Designing a nanobody against phosphomethylpyrimidine kinase

A protein surface that mixes oily and charged side chains poses a chemical problem: a binder must shield the oily ones from water without burying the charged ones unpaired. This site on phosphomethylpyrimidine kinase is such a surface, with methionine, leucine and valine lying among arginine and glutamate on helix, strand and loop. Our binder is a nanobody, a single antibody domain with three variable loops, CDR1, CDR2 and CDR3.

The target sequence is: MTKKNSPRESMYRGIAMTVAGSDSGGGAGIQADLKTFAALGIFGTSAITALTAQNSRGVHHVETASPESVRRQMEAVLSDFPVGAAKTGMLAESAIIETGFWLKRRRKQ

The starting nanobody is: QVQLQESGGGLVQPGGSLRLSCAASGSTSSINAMGWYRQPPGKQREWVATIFRAGIILYADSVKGRFAISRDNAKNTVYLQMNDLKPEDTAVYYCNAFSRSGDSWGQGTQVTVSS

Predicted complex (target, then binder):
Amino acid sequence: MTKKNSPRESMYRGIAMTVAGSDSGGGAGIQADLKTFAALGIFGTSAITALTAQNSRGVHHVETASPESVRRQMEAVLSDFPVGAAKTGMLAESAIIETGFWLKRRRKQ
Amino acid sequence: QVQLQESGGGLVQPGGSLRLSCAASGSTSSINAMGWYRQPPGKQREWVATIFRAGIILYADSVKGRFAISRDNAKNTVYLQMNDLKPEDTAVYYCNAFSRSGDSWGQGTQVTVSS
Repeated sequence: MTKKNSPRESMYRGIAMTVAGSDSGGGAGIQADLKTFAALGIFGTSAITALTAQNSRGVHHVETASPESVRRQMEAVLSDFPVGAAKTGMLAESAIIETGFWLKRRRKQ
Repeated sequence: QVQLQESGGGLVQPGGSLRLSCAASGSTSSINAMGWYRQPPGKQREWVATIFRAGIILYADSVKGRFAISRDNAKNTVYLQMNDLKPEDTAVYYCNAFSRSGDSWGQGTQVTVSS
């Protein structure tokens, strides 16, 4: 049995995945990408390459996700969603990335 | 349906190189990722490397810098270049194709690294 759609087709222009670090401050990483996807009417998905304790004043702690964890996140998304585009960040030590660069980070207070 | 055929395994001395190939046939347009897993003697199957349709490549830490995965879309073939081989790389290597409908697996090819 194959899946046809997930999410509702009429609500979104497409589905994208961001492969990047998580910014607790929300101004960069998957947070910024997901906000950008939403503003463009794109259903956003993610695979987190690192957890950062981050705010507008800096990055205070980083915990890197293992390459296997990143793979499993990507497979979970790709098994369920017809992802049409993917975007990558620069914090994935064990990943080799052939796609283009990030959109510029937005600064938060 | 996707069928996978592996080749390129063999016996090699430590420090040597081998190149594995995995040709995909059938419903190949549904494939979102292809990769390699290996099963060392007496151990569980472990992930080695994956290349996703979008071109993102991931490696297990144990092979990073020594192994390189690549793809030839015209031939629907994925390669694993294995350099600086060590005895611990001895395993049956399996090709995997990942799609929304599930995984497809090859039959495996033996790689033996021995002096």

Residues are numbered sequentially along each chain, not by an antibody scheme. All structures and outcomes here are computed, so each verdict reflects a predicted interface and not a laboratory measurement.

At the start, the nanobody lies along a target helix. Its framework residues W47 and D61 cover the end around target P67, and its Y37 hydrogen-bonds to target R71. From CDR2, F52, I56 and L58 pack around target V70, R71 and M74, while N32 of CDR1 and F98 and R100 of CDR3 meet the stretch around target L78 and S79. Each mutant is compared with the parent, meaning the best design so far. Mutations always refer to the nanobody.

We begin with F52W in CDR2, a predicted gain. The phenylalanine packs against target M74, E75 and L78, and the larger indole keeps these while reaching R71. Wider coverage of the helix may explain the gain, although nanobody N32 loses its packing on L78. This mutant becomes the parent.

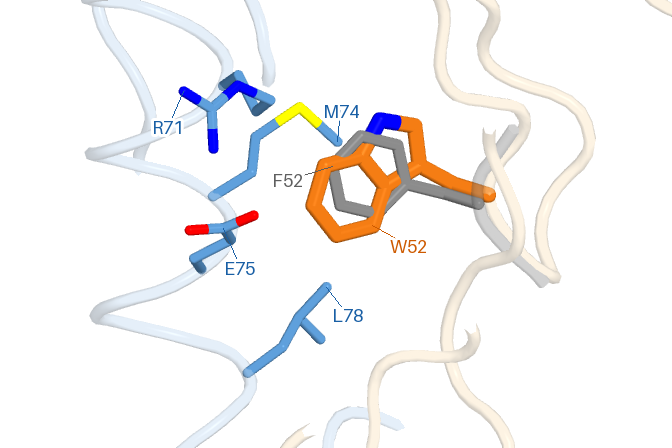
F52W beside target R71, M74, E75 and L78, with the old side chain gray, the new one orange and target residues blue. The close-ups each come from a single predicted structure, whose polar contacts are dashed; the text follows the consensus of the predictions, so the two can differ.

N32F, in CDR1, is strongly disfavored by the calculation. The asparagine only grazes target L78, and with phenylalanine there the model finds no reliable binding arrangement. A ring beside a leucine sounds attractive, but it may be too bulky in this setting.

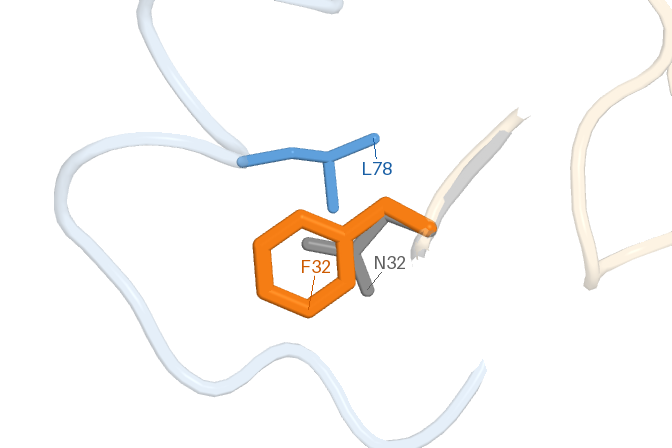
N32F near target L78, with the mutant overlaid on the parent's pose.

Combining T28I and N32F in CDR1 with W52F in CDR2 gives a predicted loss. Position 28 makes no lasting contact with either side chain. F32 now packs on target L78, and F52 touches the same residues as the tryptophan. However, the nanobody shifts, its F98 leaves L78 and its R100 leaves target S79. The new CDR1 contact may come at the expense of CDR3.

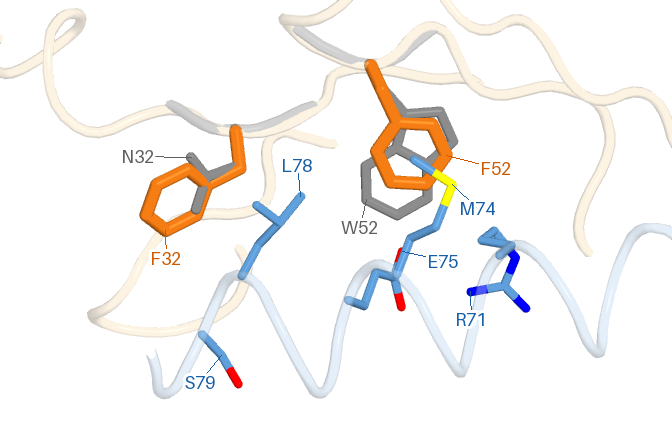
W52F and N32F with target R71, M74, E75, L78 and S79, the parent overlaid on the new pose.

The mutant carrying W52V, L58M and R100H underperforms badly in silico, and no dependable complex emerges. Valine removes the CDR2 ring from target R71, M74, E75 and L78, methionine replaces the branched leucine on V70 and R71, and histidine shortens the CDR3 side chain at S79. Any of these could be responsible.

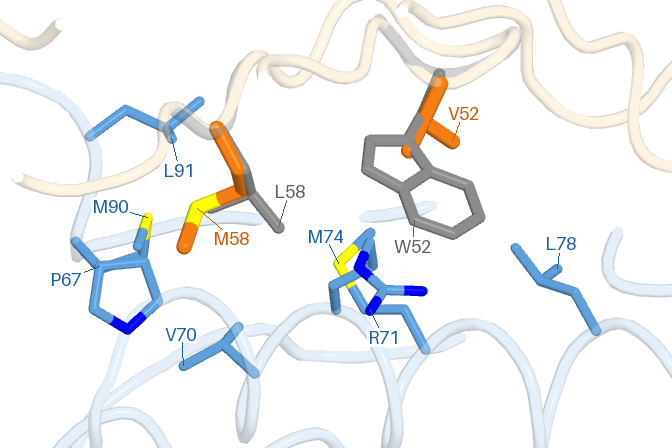
L58M and W52V near target V70, R71, M74 and L78, overlaid on the parent's pose.

N32V, T50I and R100N, spread across the three loops, bring a large predicted loss. In the parent, N32 and T50 only brush target L78 and R71 respectively, while R100 packs on S79. The mutant cannot be placed with confidence. Losing the long arginine might matter, but so might putting hydrophobic branches where polar groups were.

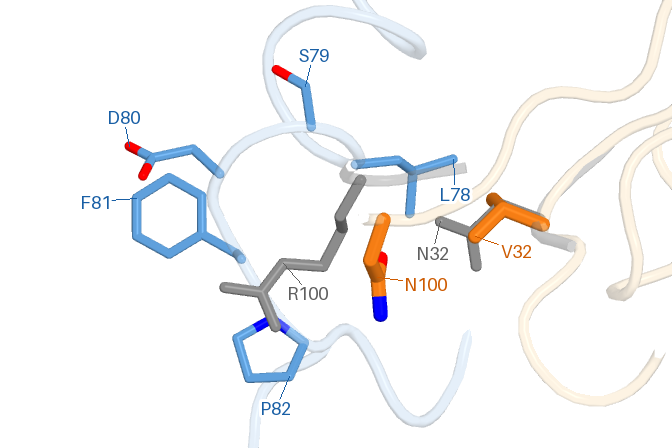
R100N and N32V near target L78, S79, F81 and P82, overlaid on the parent's pose.

With F98I alone, in CDR3, the design is heavily disfavored by the calculation. The phenylalanine lies against target E75, L78 and S79, whereas the isoleucine mutant has no trustworthy pose. Both side chains are hydrophobic, so the ring's flat shape and reach probably matter.

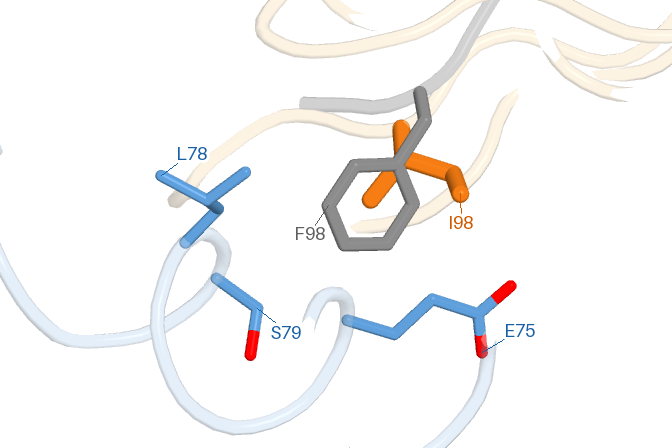
F98I beside target E75, L78 and S79.

L58F, in CDR2, produces a steep predicted loss. Leucine fits against target V70 and R71, and replacing it leaves the docking uncertain. This spot seems to lack room for a rigid ring.

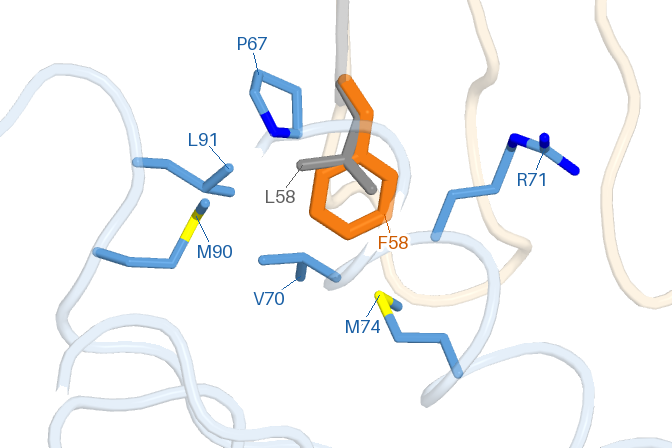
L58F near target P67, V70, R71 and M74, overlaid on the parent's pose.

Next come T28I, A54F and D103E, which together outperform the parent in silico. In CDR2, A54 hardly reaches target A86, but F54 spreads over M17, V83, A85 and A86, a nonpolar patch of strand and loop. The pose shifts, and nanobody I31, N32 and M34 pick up target F101, L78 and W102 respectively. I28 still has no steady partner, and E103 in CDR3 sits near the like charge of target E75, which is unlikely to help. Burial of the new ring is the most plausible explanation, though no mutant isolates it. All three mutations pass into the new parent.

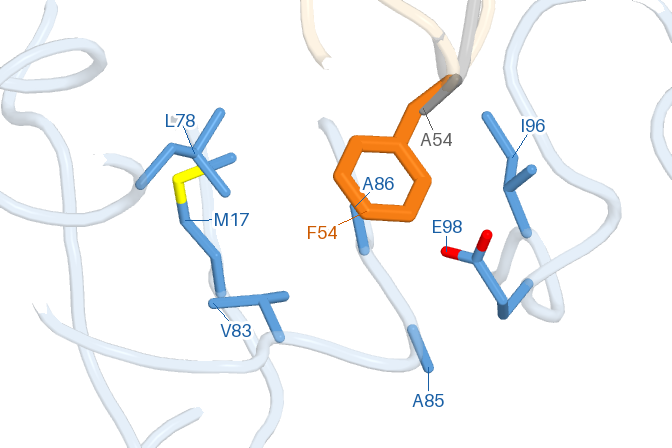
A54F with target M17, V83, A85 and A86, the previous parent overlaid on the new pose.

N32F and A33S in CDR1, with S99R in CDR3, are disfavored by the calculation. F32 packs on target L78 as the asparagine does, and positions 33 and 99 have no steady contact before or after. The nanobody moves, taking its I31 and M34 off target F101 and W102 and breaking a hydrogen bond from its R53 to the backbone of target V83. Those losses may account for the result.

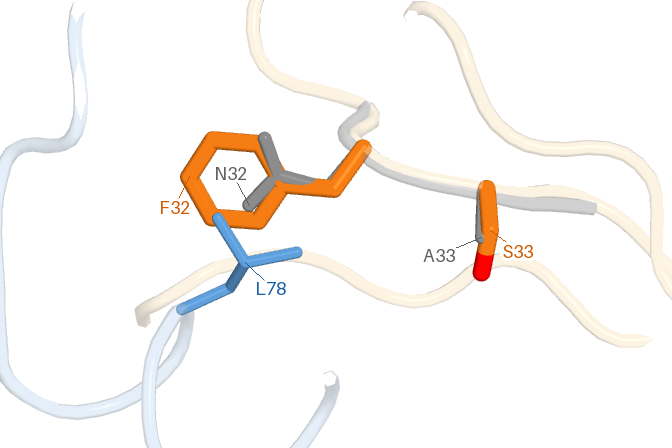
N32F and A33S near target L78, the parent overlaid on the new pose.

For N32F with the CDR2 mutations W52F and R53K, the calculation shows essentially no change, so the parent stays. F32 extends beyond target L78 to E75 and S79, F52 keeps the tryptophan's partners, and lysine preserves the hydrogen bond to the V83 backbone. Meanwhile nanobody F98 loses L78 and S79, and I56 loses target V19. The rings at 32 and 98 appear to compete for the same surface.

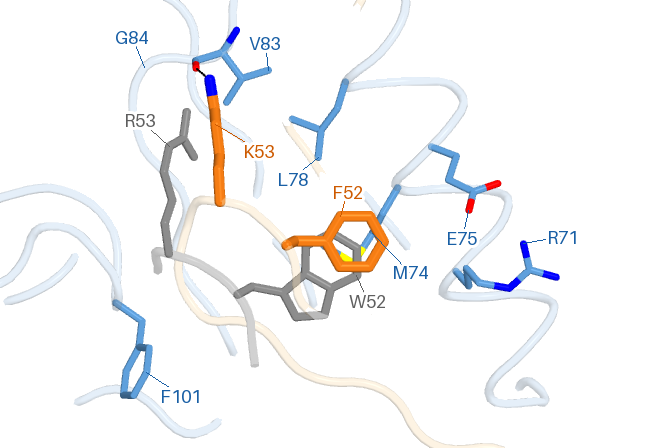
W52F and R53K with target R71, M74, E75, L78 and V83.

A33F in CDR1, joined by R53L and F54W in CDR2, underperforms severely in silico and yields no credible complex. Leucine cannot replace the arginine side chain's hydrogen bond to target V83, tryptophan may overfill the patch around M17 and A86, and F33 adds bulk where alanine had no steady contact. Their effects cannot be separated.

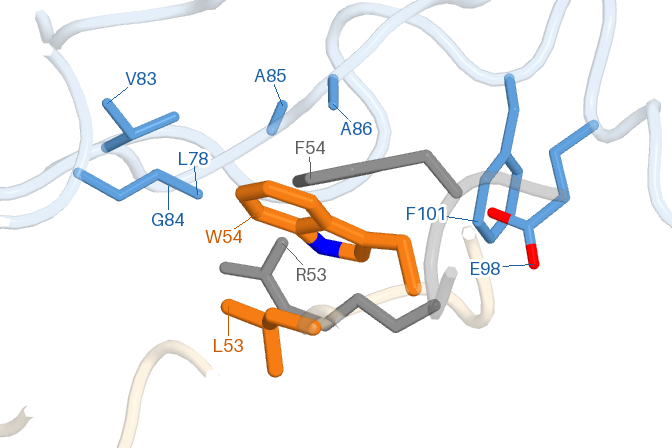
F54W and R53L near target V83, G84, A85 and A86.

Rewriting three neighbors in CDR2 as F54G, G55N and I56V leads to a large predicted loss, with no reliable pose. Glycine strips the ring from target M17, V83, A85 and A86, and valine trims the side chain lying on V19 and M74. G55 only skims target R105, but replacing it could restrict the loop's turn. Lost nonpolar packing is a reasonable, unproven explanation.

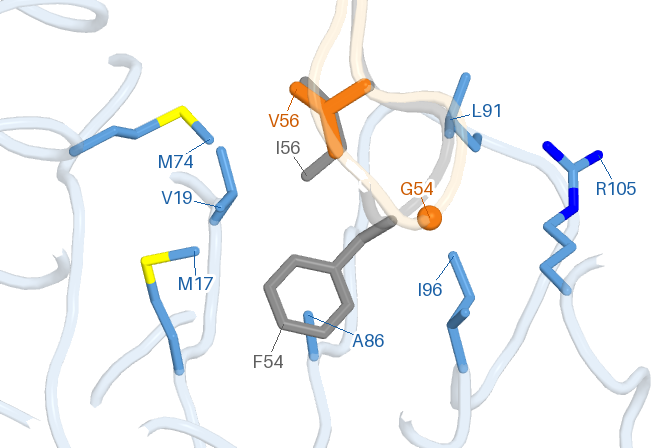
F54G and I56V near target M17, V19, M74 and A86, overlaid on the parent's pose.

F98Y underperforms the parent in silico. This CDR3 ring keeps target E75 but lets go of L78 and S79. Tyrosine adds only a hydroxyl, which may need water or a polar partner and so displace the ring. Together with the isoleucine result, this suggests that the position prefers an unsubstituted aromatic ring.

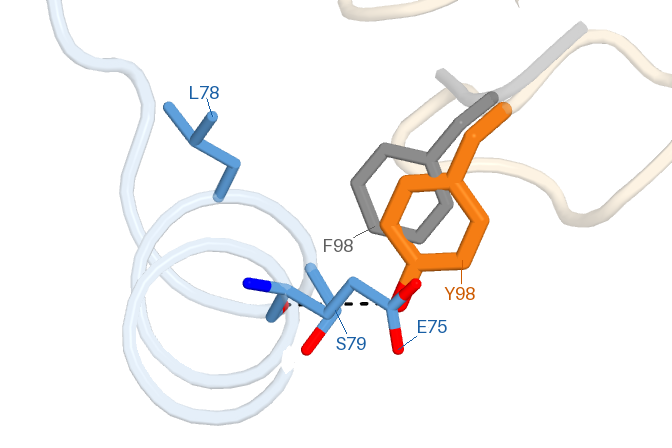
F98Y beside target E75, L78 and S79.

N32F by itself on the current parent is a predicted loss. The CDR1 ring adds target S79 to the asparagine's contact with L78, but the pose shifts, and nanobody I31, M34 and F54 lose target F101, W102 and M17 respectively. Better local packing apparently costs more elsewhere.

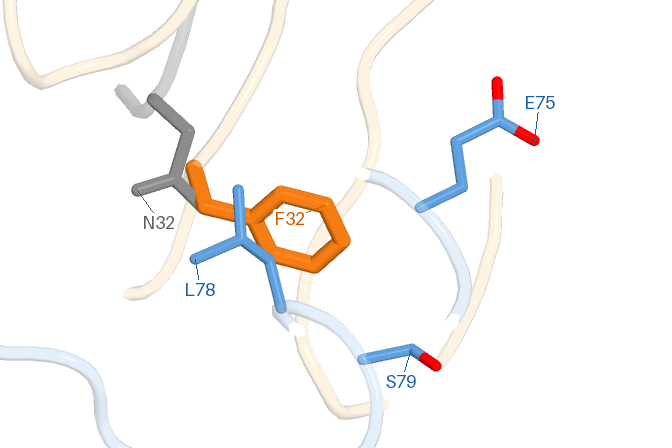
N32F beside target E75, L78 and S79.

At the same CDR1 position, N32K is sharply disfavored by the calculation. Lysine fails to hold target L78, and the shifted nanobody again loses F101, W102 and M17. A long, charged side chain is probably a poor neighbor for this leucine, and here nothing offsets the lost packing.

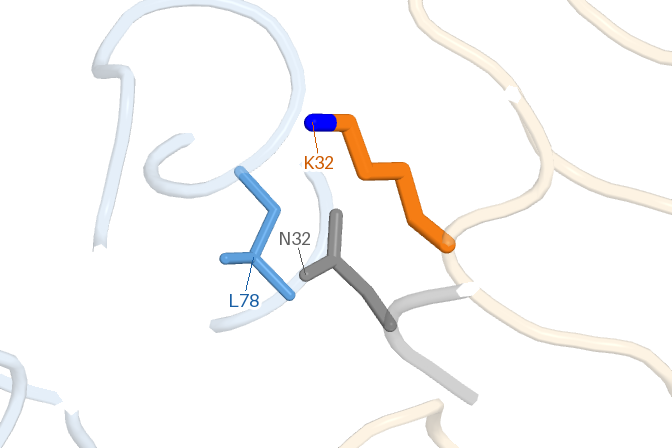
N32K near target L78.

A33S, W52F and S99R, one in each loop, are favored by the calculation and carried forward. F52 meets target R71, M74, E75 and L78 just as tryptophan does, and positions 33 and 99 still lack steady partners, so these contacts do not explain the gain. A33S and S99R underperformed earlier alongside N32F and with W52 in place, and tryptophan was once favored over phenylalanine. A mutation's value evidently depends on its company.

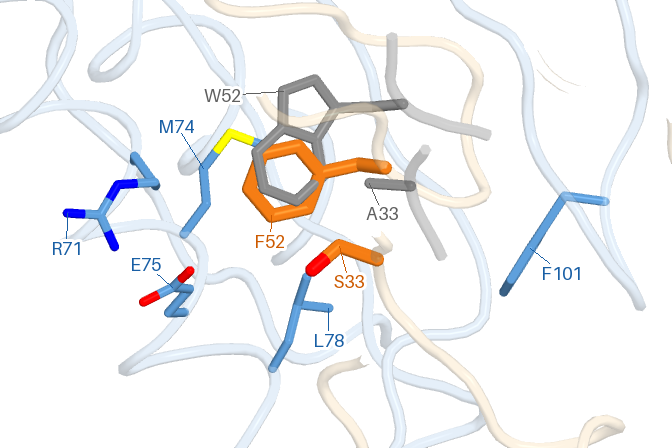
W52F and A33S with target R71, M74, E75, L78 and F101.

This mutant is the best design overall. It differs from the start by T28I, A33S, A54F, S99R and D103E, and it far outperforms the start in silico, although its predicted interface is only moderately confident.

Its sequence is: QVQLQESGGGLVQPGGSLRLSCAASGSISSINSMGWYRQPPGKQREWVATIFRFGIILYADSVKGRFAISRDNAKNTVYLQMNDLKPEDTAVYYCNAFRRSGESWGQGTQVTVSS

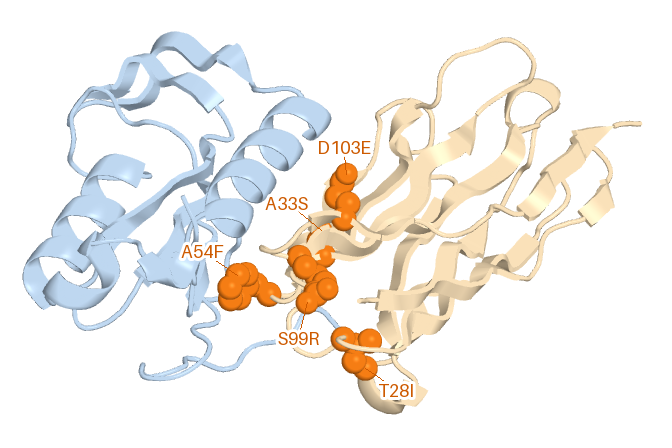
The final complex, with the target pale blue, the nanobody pale orange and side chains that differ from the start as orange spheres.

What does this target want? Along its helix, the predictions favor an aromatic ring at nanobody position 52, phenylalanine or tryptophan according to context, over target R71, M74, E75 and L78. They favor phenylalanine at 98 against E75, L78 and S79, and leucine at 58 against V70 and R71. Nanobody Y37, W47 and D61 support the end around P67 and R71, though they were never varied.

Beyond the helix, the favored designs put phenylalanine at 54 on the patch around target M17, V83, A85 and A86. They also keep isoleucine at 56 on V19 and M74, a hydrogen-bond donor at 53 for the V83 backbone, and arginine at 100 beside S79, F81 and P82. The evidence for these comes from combined mutations and is less direct.

The predictions favor keeping the small, neutral asparagine at 32 and avoiding phenylalanine or lysine there, isoleucine or tyrosine at 98, and phenylalanine at 58. More generally, they favor covering unused nonpolar surface over crowding target L78, which the nanobody already covers.